The target was the FAD assembly factor SdhE from Gammaproteobacteria.

Target sequence: MSSSESKEDRKRRLTWQCRRGIKEIEVLIVPFFEKHFDSLSLDEQNNFEEFLKEQDADIFEWFTMRVKPTDPLMAAMVDVILSRMAPGL

Starting nanobody, numbered sequentially along the chain: QVQLVETGGGLVQPGGSLKLSCAASGSISSFLTEGWYRQAPGKQRELVATMFPRIGTISEDSVKGRFTISRDNAKNTVYLQMNSLKPEDTAVYYCNAYLGGSGIQEYWGQGTQVTVSS

The two are predicted to dock like this:
């Protein structure tokens, strides 16, 4: 376990990374992070951090279900986000 | 190739209602998202509500419970029903859509003015 980044510093950095150029994905990502990130397991938190490194266009295609992620970890993270954020899913 | 045309804007008193329409025409592929943005004077344009056809509707917190987005598939038209209007809802409202074809394409309407004033 690294002690070089505090939980507060990680949260500030991830807050920045949740801002997106495509607002339609941002309105899913930002509230998901604010409401649900802390309740994720450590492995899921790390996977979310990797998910944020993906391009806006790819994330948008995943959230609209136009394209399924080829990486199973990204597919799992998309499913988690959509299940928590889209009321009526 | 695609045109979005908003109608239904106007002047209304606080507490009133308006229904905005956005009709899509042209070479329409499949919609990925359809929704509404607004831009008040001196402010950045903000997403008001968007519809994910397979997932559902997402709205900005300040309009939840007051604004409802809906769609008429036969007419390729999306609506924004605005109830309990407040002066802070005053803005130009823009229809926005992302369509899927050979790639993702974003389209905007010209905007319609909504003014909430006593």
């Amino acid at each position: 376990m690294s002690s070089s980044e505090s939980k507060e510093d990680r949260k500030r950095r991830l807050t920045w990374q949740c801002r997106r150029g495509i607002k339609e994905i941002e309105v899913l990502i930002v509230p998901f992070f604010e409401k649900h990130f802390d309740s994720l397991s450590l492995d899921e938190q790390n996977n979310f951090e990797e998910f944020l490194k993906e391009q806006d266009a790819d994330i948008f295609e995943w959230f609209t279900m136009r394209v399924k992620p080829t990486d199973p970890l990204m597919a799992a993270m998309v499913d988690v986000i959509l299940s928590r954020m889209a009321p009526g899913l | 190739q695609v045109q979005l045309v908003e109608t239904g804007g106007g002047l209304v008193q606080p507490g009133g209602s308006l229904k905005l329409s956005c009709a899509a025409s042209g070479s329409i592929s499949s919609f990925l998202t359809e929704g509404w943005y607004r831009q008040a004077p001196g402010k950045q344009r903000e997403l008001v509500a968007t519809m994910f056809p397979r997932i559902g509707t997402i709205s900005e917190d300040s309009v939840k419970g007051r604004f409802t987005i809906s769609r008429d598939n036969a007419k390729n038209t999306v609506y924004l029903q605005m109830n309990s209007l407040k002066p802070e809802d005053t803005a130009v409202y823009y229809c926005n859509a992302y369509l899927g074809g050979s790639g993702i394409q974003e389209y905007w309407g010209q905007g319609t003015q909504v003014t909430v004033s006593s």

All structures and binding effects described here were computed, not measured.

Given I55Y, Y98K and Q105P, predicted binding rose relative to the starting nanobody. In CDR2, Tyr55 kept the contacts of Ile55 with the target's Met65, Leu82, Ala86 and Leu89 and also reached Phe63, suggesting that a ring filled this hydrophobic patch more fully. In CDR3, Lys98 formed a salt bridge with target Glu24, which the uncharged tyrosine could not do. Binder position 105 made no lasting contact before or after. The mutations were carried forward together as the baseline.

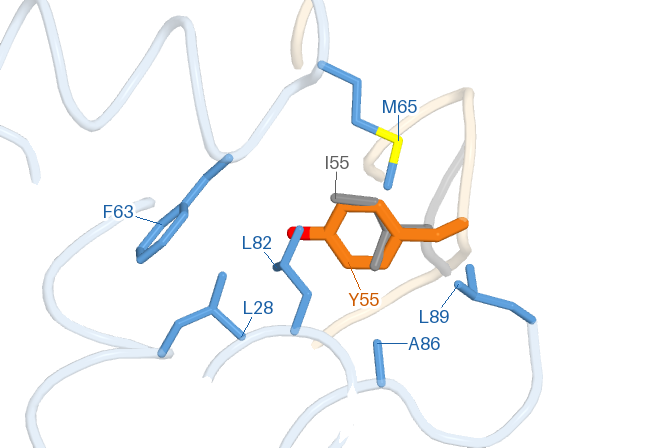
I55Y beside target Phe63, Met65, Leu82, Ala86 and Leu89, with the old side chain gray, the new one orange and target residues blue. Dashes in these pictures mark polar contacts in a single prediction; the discussion ignores those that don't recur across predictions.

Consider next F52I, Y55R and G101L, with which predicted affinity was greatly lowered from the baseline. The binder's Phe52 had touched target Glu24, Leu28 and Thr64, but the smaller isoleucine reached only Thr64. Arg55 lost target Phe63 and Ala86 and brought a charge to a nonpolar surface. Leu101 lost the backbone hydrogen bond that glycine had made to target Glu61.

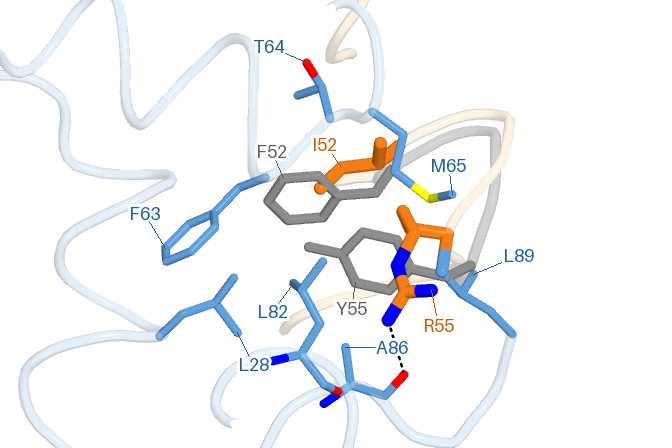
Y55R and F52I near target Leu28, Phe63, Thr64 and Met65.

For the design with Y55R, N96P and L99Y, computed affinity was far lower than the baseline's. No reliable binding arrangement emerged, so new contacts could not be read. The binder's Asn96 and Leu99 had only grazed the target, but proline may have distorted the base of CDR3, compounding the loss of the Tyr55 ring.

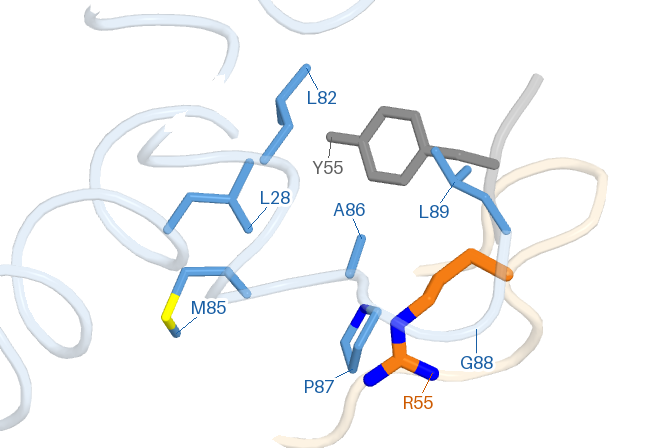
Y55R, laid onto the earlier design's pose, near target Leu28, Leu82, Ala86 and Leu89.

What Y55I, T57I and K98Y did to predicted binding was weaken it sharply. The complex could not be modelled with certainty. The binder's Thr57 had made no stable contact, while the other mutations restored starting residues, giving up the ring beside target Phe63 and the charge paired with target Glu24.

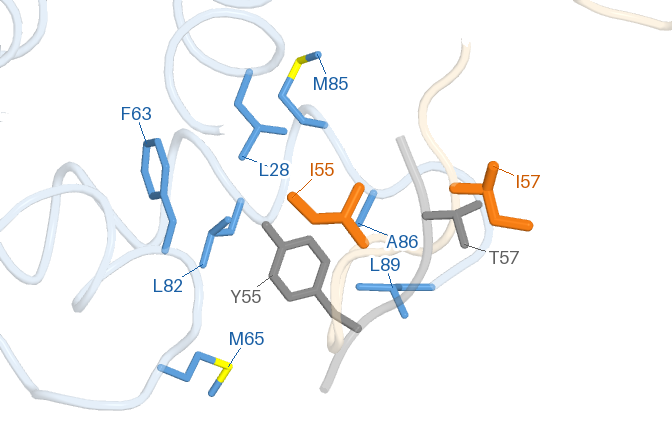
Y55I and T57I near target Leu28, Phe63, Met65 and Leu82.

The design with L32A, G56S and L99S was predicted to bind the target better. In CDR1, Leu32 had lain against target Phe60, Thr64 and Arg66, and alanine kept only Phe60. Ser56 and Ser99 added no firm contact, but elsewhere the binder's Phe52 reached target Phe63, Pro53 met Thr64, and Ser59 replaced Ile58 against Val27. Removing bulk may have let CDR2 settle differently. This design became the baseline.

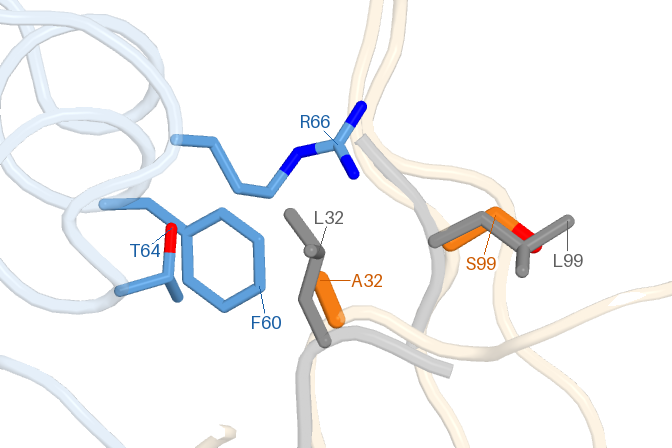
L32A and L99S near target Phe60, Thr64 and Arg66.

With S59I, K98N and G100N, predicted affinity was severely compromised. Ile59 still touched target Val27, and Asn100, like the glycine before it, only skimmed the surface. The short, neutral Asn98, however, lost the salt bridge to target Glu24, and the binder's Ile104 left target Ala57 and Phe60. CDR3 appeared to have lost its anchor.

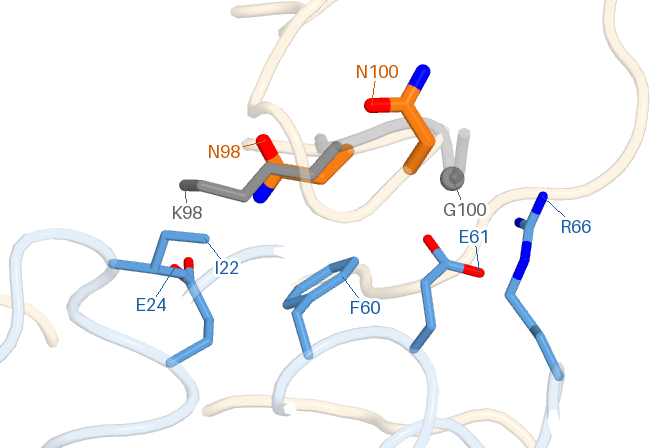
K98N and G100N near target Ile22, Glu24, Phe60 and Glu61.

Given A32L, Y55I and K98Y, modelled binding dropped steeply. All were returns to starting residues, and no dependable structure of the complex resulted. Besides the Lys98 charge, the binder gave up the Tyr55 hydroxyl, which in the baseline hydrogen-bonded to the backbone of target Phe63. Isoleucine had no group able to replace it.

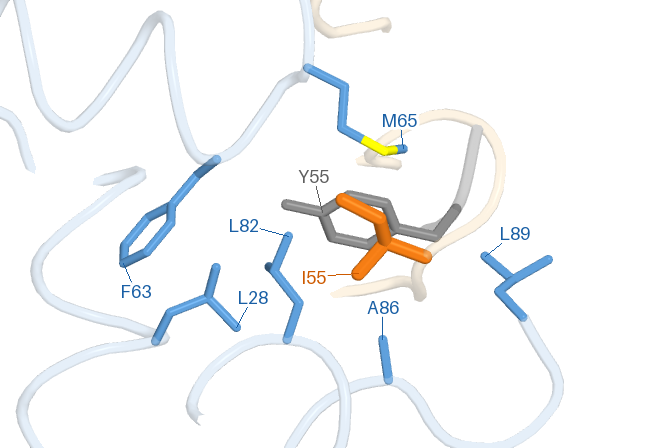
Y55I amid target Leu28, Phe63, Met65, Leu82, Ala86 and Leu89.

Consider T57V, S59E and G101D, with which expected affinity was neither appreciably raised nor lowered. Val57 added target Val27 to threonine's contact with Leu28, while Glu59 loosened its hold on Val27. Asp101 lost the backbone hydrogen bond to target Glu61. Small gains and losses may have cancelled, and the baseline was retained.

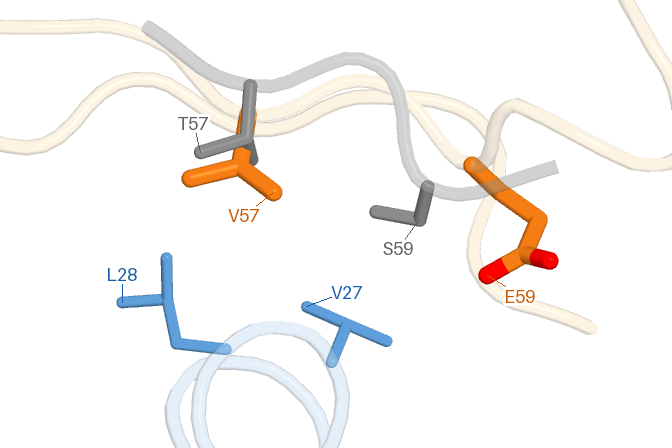
T57V and S59E beside target Val27 and Leu28.

For the design with E34V, T57L and G100A, predicted affinity was higher than the baseline's. Leu57 offered target Leu28 a fully nonpolar partner in place of threonine, and Ala100 rested against target Glu61, which glycine had only brushed. The backbones of binder Ser29 and Ser30 gained hydrogen bonds to target Arg66, although Gly101 lost its bond to Glu61. Binder position 34 made no persistent contact in either form, so any effect there was presumably indirect. These mutations joined the baseline.

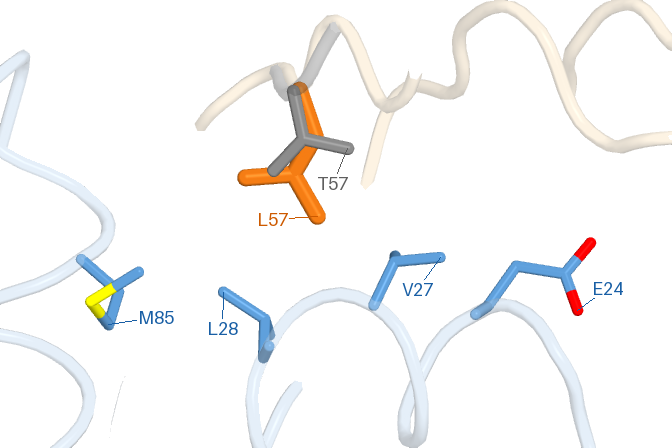
T57L near target Glu24, Val27, Leu28 and Met85.

What A32S, A100F and I104P did to computed binding was leave it about as it was. Ser32 and the backbone of Phe100 hydrogen-bonded to target Glu61. Pro104 gave up isoleucine's contacts with target Ile22, Ala57 and Phe60, but the Phe100 ring covered those same residues. One hydrophobic side chain had apparently substituted for another, and the baseline stood.

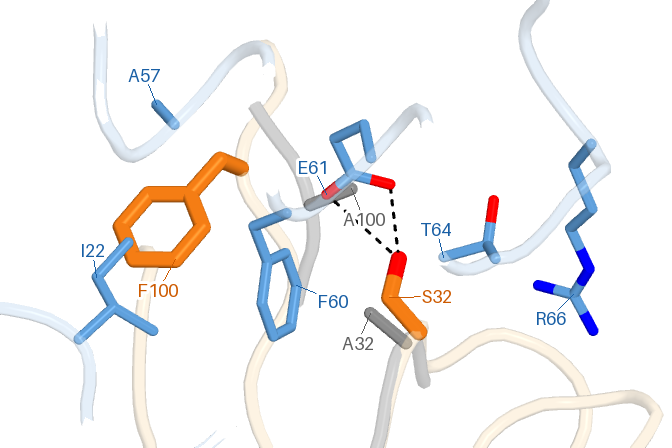
A100F and A32S near target Ile22, Ala57, Phe60 and Glu61.

The design with A32G, Y55I and K98R was predicted to bind worse. Arg98 preserved the salt bridge to target Glu24, which may explain why the decline was not steeper. Gly32 had only fleeting contact with target Phe60, and Ile55 kept only Ala86 from the broad patch that tyrosine had covered.

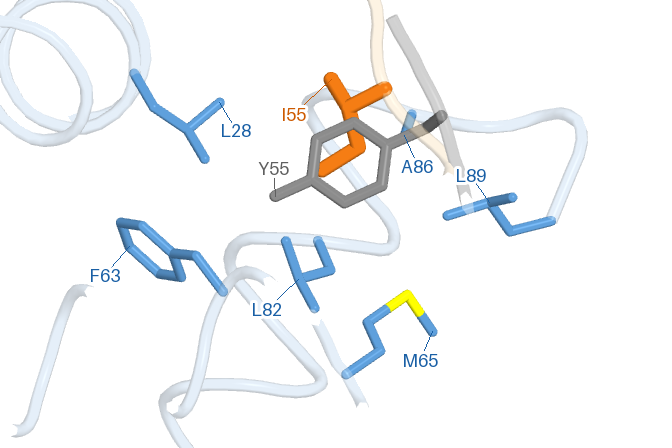
Y55I with target Leu28, Phe63, Met65, Leu82, Ala86 and Leu89.

With F52M, P53V and Y55E, modelled affinity was badly compromised. The binder shifted on the target. Met52 lost the aromatic neighbors that phenylalanine had found in target Phe60 and Phe63, and Val53 largely withdrew from Thr64 and Arg66. Glu55 hydrogen-bonded to the backbone of target Gly88 but abandoned most of the hydrophobic patch, probably a poor exchange.

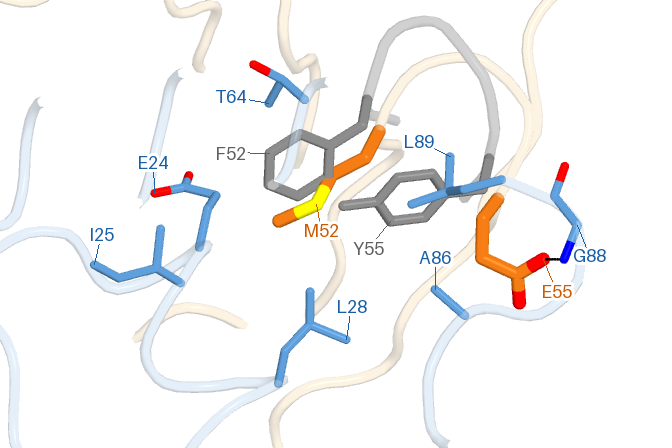
F52M and Y55E near target Glu24, Leu28, Thr64, Ala86 and Gly88.

Given Y55S, S59A and G101N, predicted binding fell greatly. Ser55 touched only target Leu89 and lost the bond to the Phe63 backbone, suggesting that a hydroxyl needed the ring's reach. Ala59 kept target Val27, and Asn101 made no lasting contact. The backbone bonds from CDR1 to target Arg66 also disappeared.

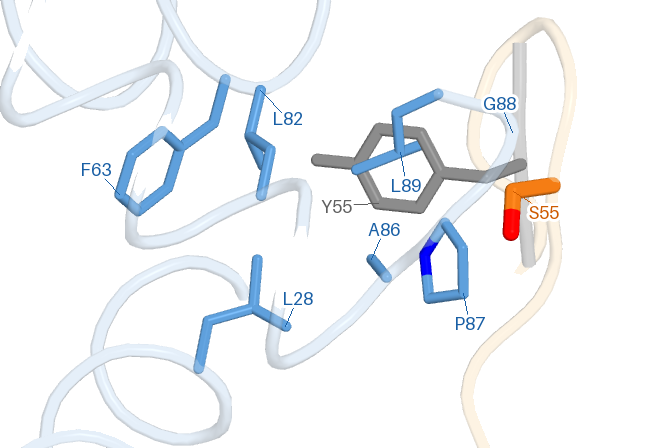
Y55S near target Leu28, Phe63, Leu82 and Leu89.

Consider T33V, S59E and G101S, with which computed affinity was lowered substantially. Val33 still touched target Glu24 and Phe60, Glu59 still touched Val27, and Ser101 lost only a glancing contact with Ala57. Elsewhere, some contacts were lost, including that of binder Phe52 with target Phe60, but these changes did not clearly explain so large a decline.

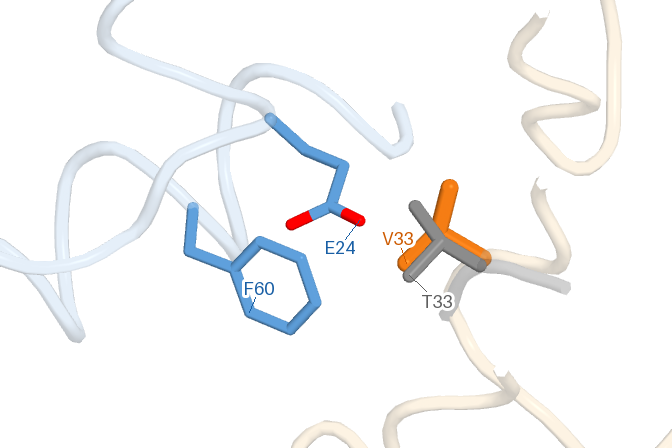
T33V beside target Glu24 and Phe60.

For the design with S30I, F52R and K98Y, expected affinity was much lower than the baseline's. Its placement on the target was uncertain. The binder's Ser30 had bonded to target Arg66 through its backbone, which isoleucine could in principle also do. Likelier causes were the charge introduced beside target Phe60 and Phe63 and the charge removed from beside Glu24.

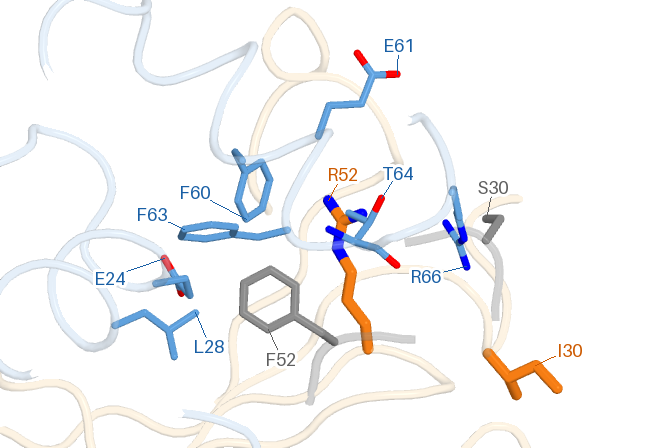
F52R and S30I, laid onto the earlier design's pose, near target Glu24, Phe60, Phe63 and Arg66.

What P53N, S56A and I104F did to predicted binding was weaken it greatly. Asn53 only grazed target Thr64 and Arg66, where proline had fitted closely, and Phe104 kept target Ala57 and Phe60 but lost Ile22. Binder position 56 remained without steady contact. Proline's rigidity may have helped to shape CDR2, although no design tested this alone.

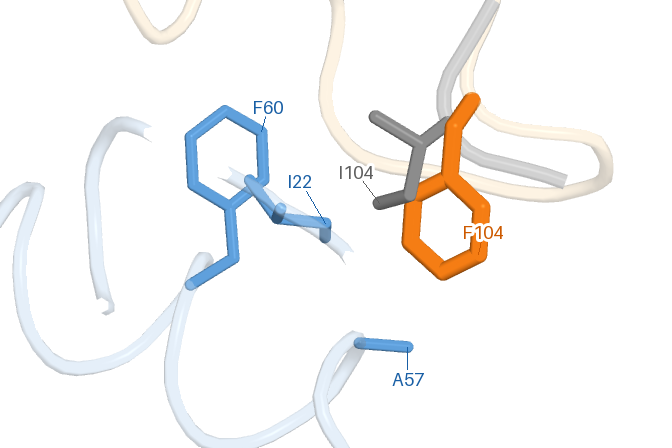
I104F beside target Ile22, Ala57 and Phe60.

The design with F31E, T33I and K98V was predicted to bind far worse. Ile33 added a contact with target Thr64, but Glu31 and its CDR1 neighbors lost their backbone bonds to target Arg66. Val98 still touched target Glu24 and Phe60 without a salt bridge, and the binder's Glu106 now lay near Glu24, where the like charges probably repelled.

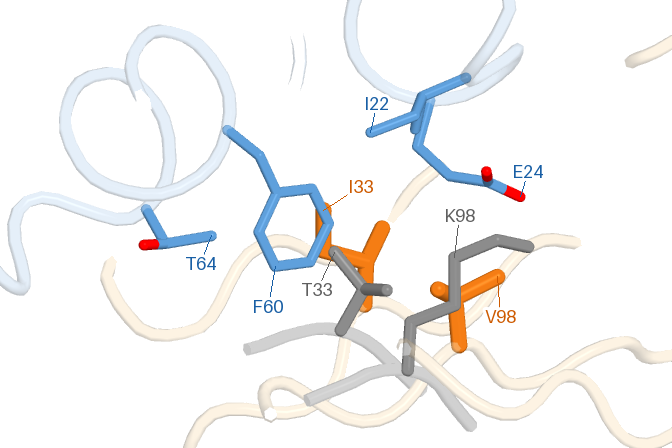
T33I and K98V near target Ile22, Glu24, Phe60 and Thr64.

The best design overall carried L32A, E34V, I55Y, G56S, T57L, Y98K, L99S, G100A and Q105P. It was predicted to bind far better than the starting nanobody, and its interface was modelled with confidence.

Final sequence: QVQLVETGGGLVQPGGSLKLSCAASGSISSFATVGWYRQAPGKQRELVATMFPRYSLISEDSVKGRFTISRDNAKNTVYLQMNSLKPEDTAVYYCNAKSAGSGIPEYWGQGTQVTVSS

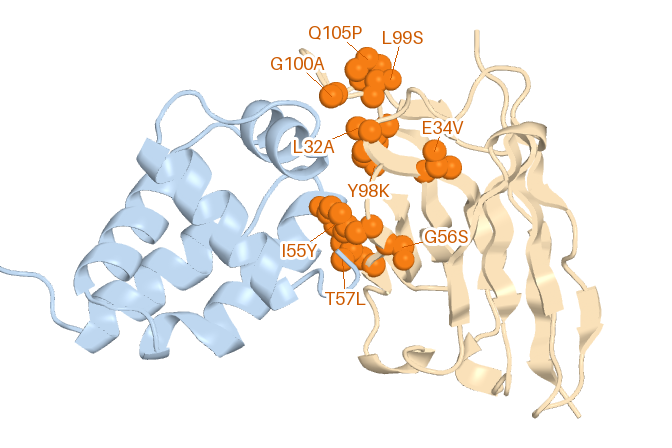
The final complex, with the target pale blue, the binder pale orange and side chains that differ from the start shown as orange spheres.

The predictions most consistently favored tyrosine at binder position 55 and lysine at 98. Every design that replaced either fared worse, although other mutations always came along. Tyr55 covered the target's hydrophobic patch of Leu28, Met65, Leu82, Ala86 and Leu89 while hydrogen-bonding to the Phe63 backbone. Lys98 paired with target Glu24, which also accepted a hydrogen bond from the framework's Tyr37.

Around these anchors, the models favored binder Phe52 against target Phe60 and Phe63, Pro53 against Thr64, and Leu57 against Leu28. They also favored a small side chain at binder position 32, threonine at 33, and a CDR1 backbone placed to bond with target Arg66. Target Ile22, Ala57 and Phe60 were suited by hydrophobic cover from binder Ile104, or from Phe100 when position 104 was proline. The changes to avoid, on these predictions, were small or charged residues at binder positions 52 and 55 and uncharged residues at 98.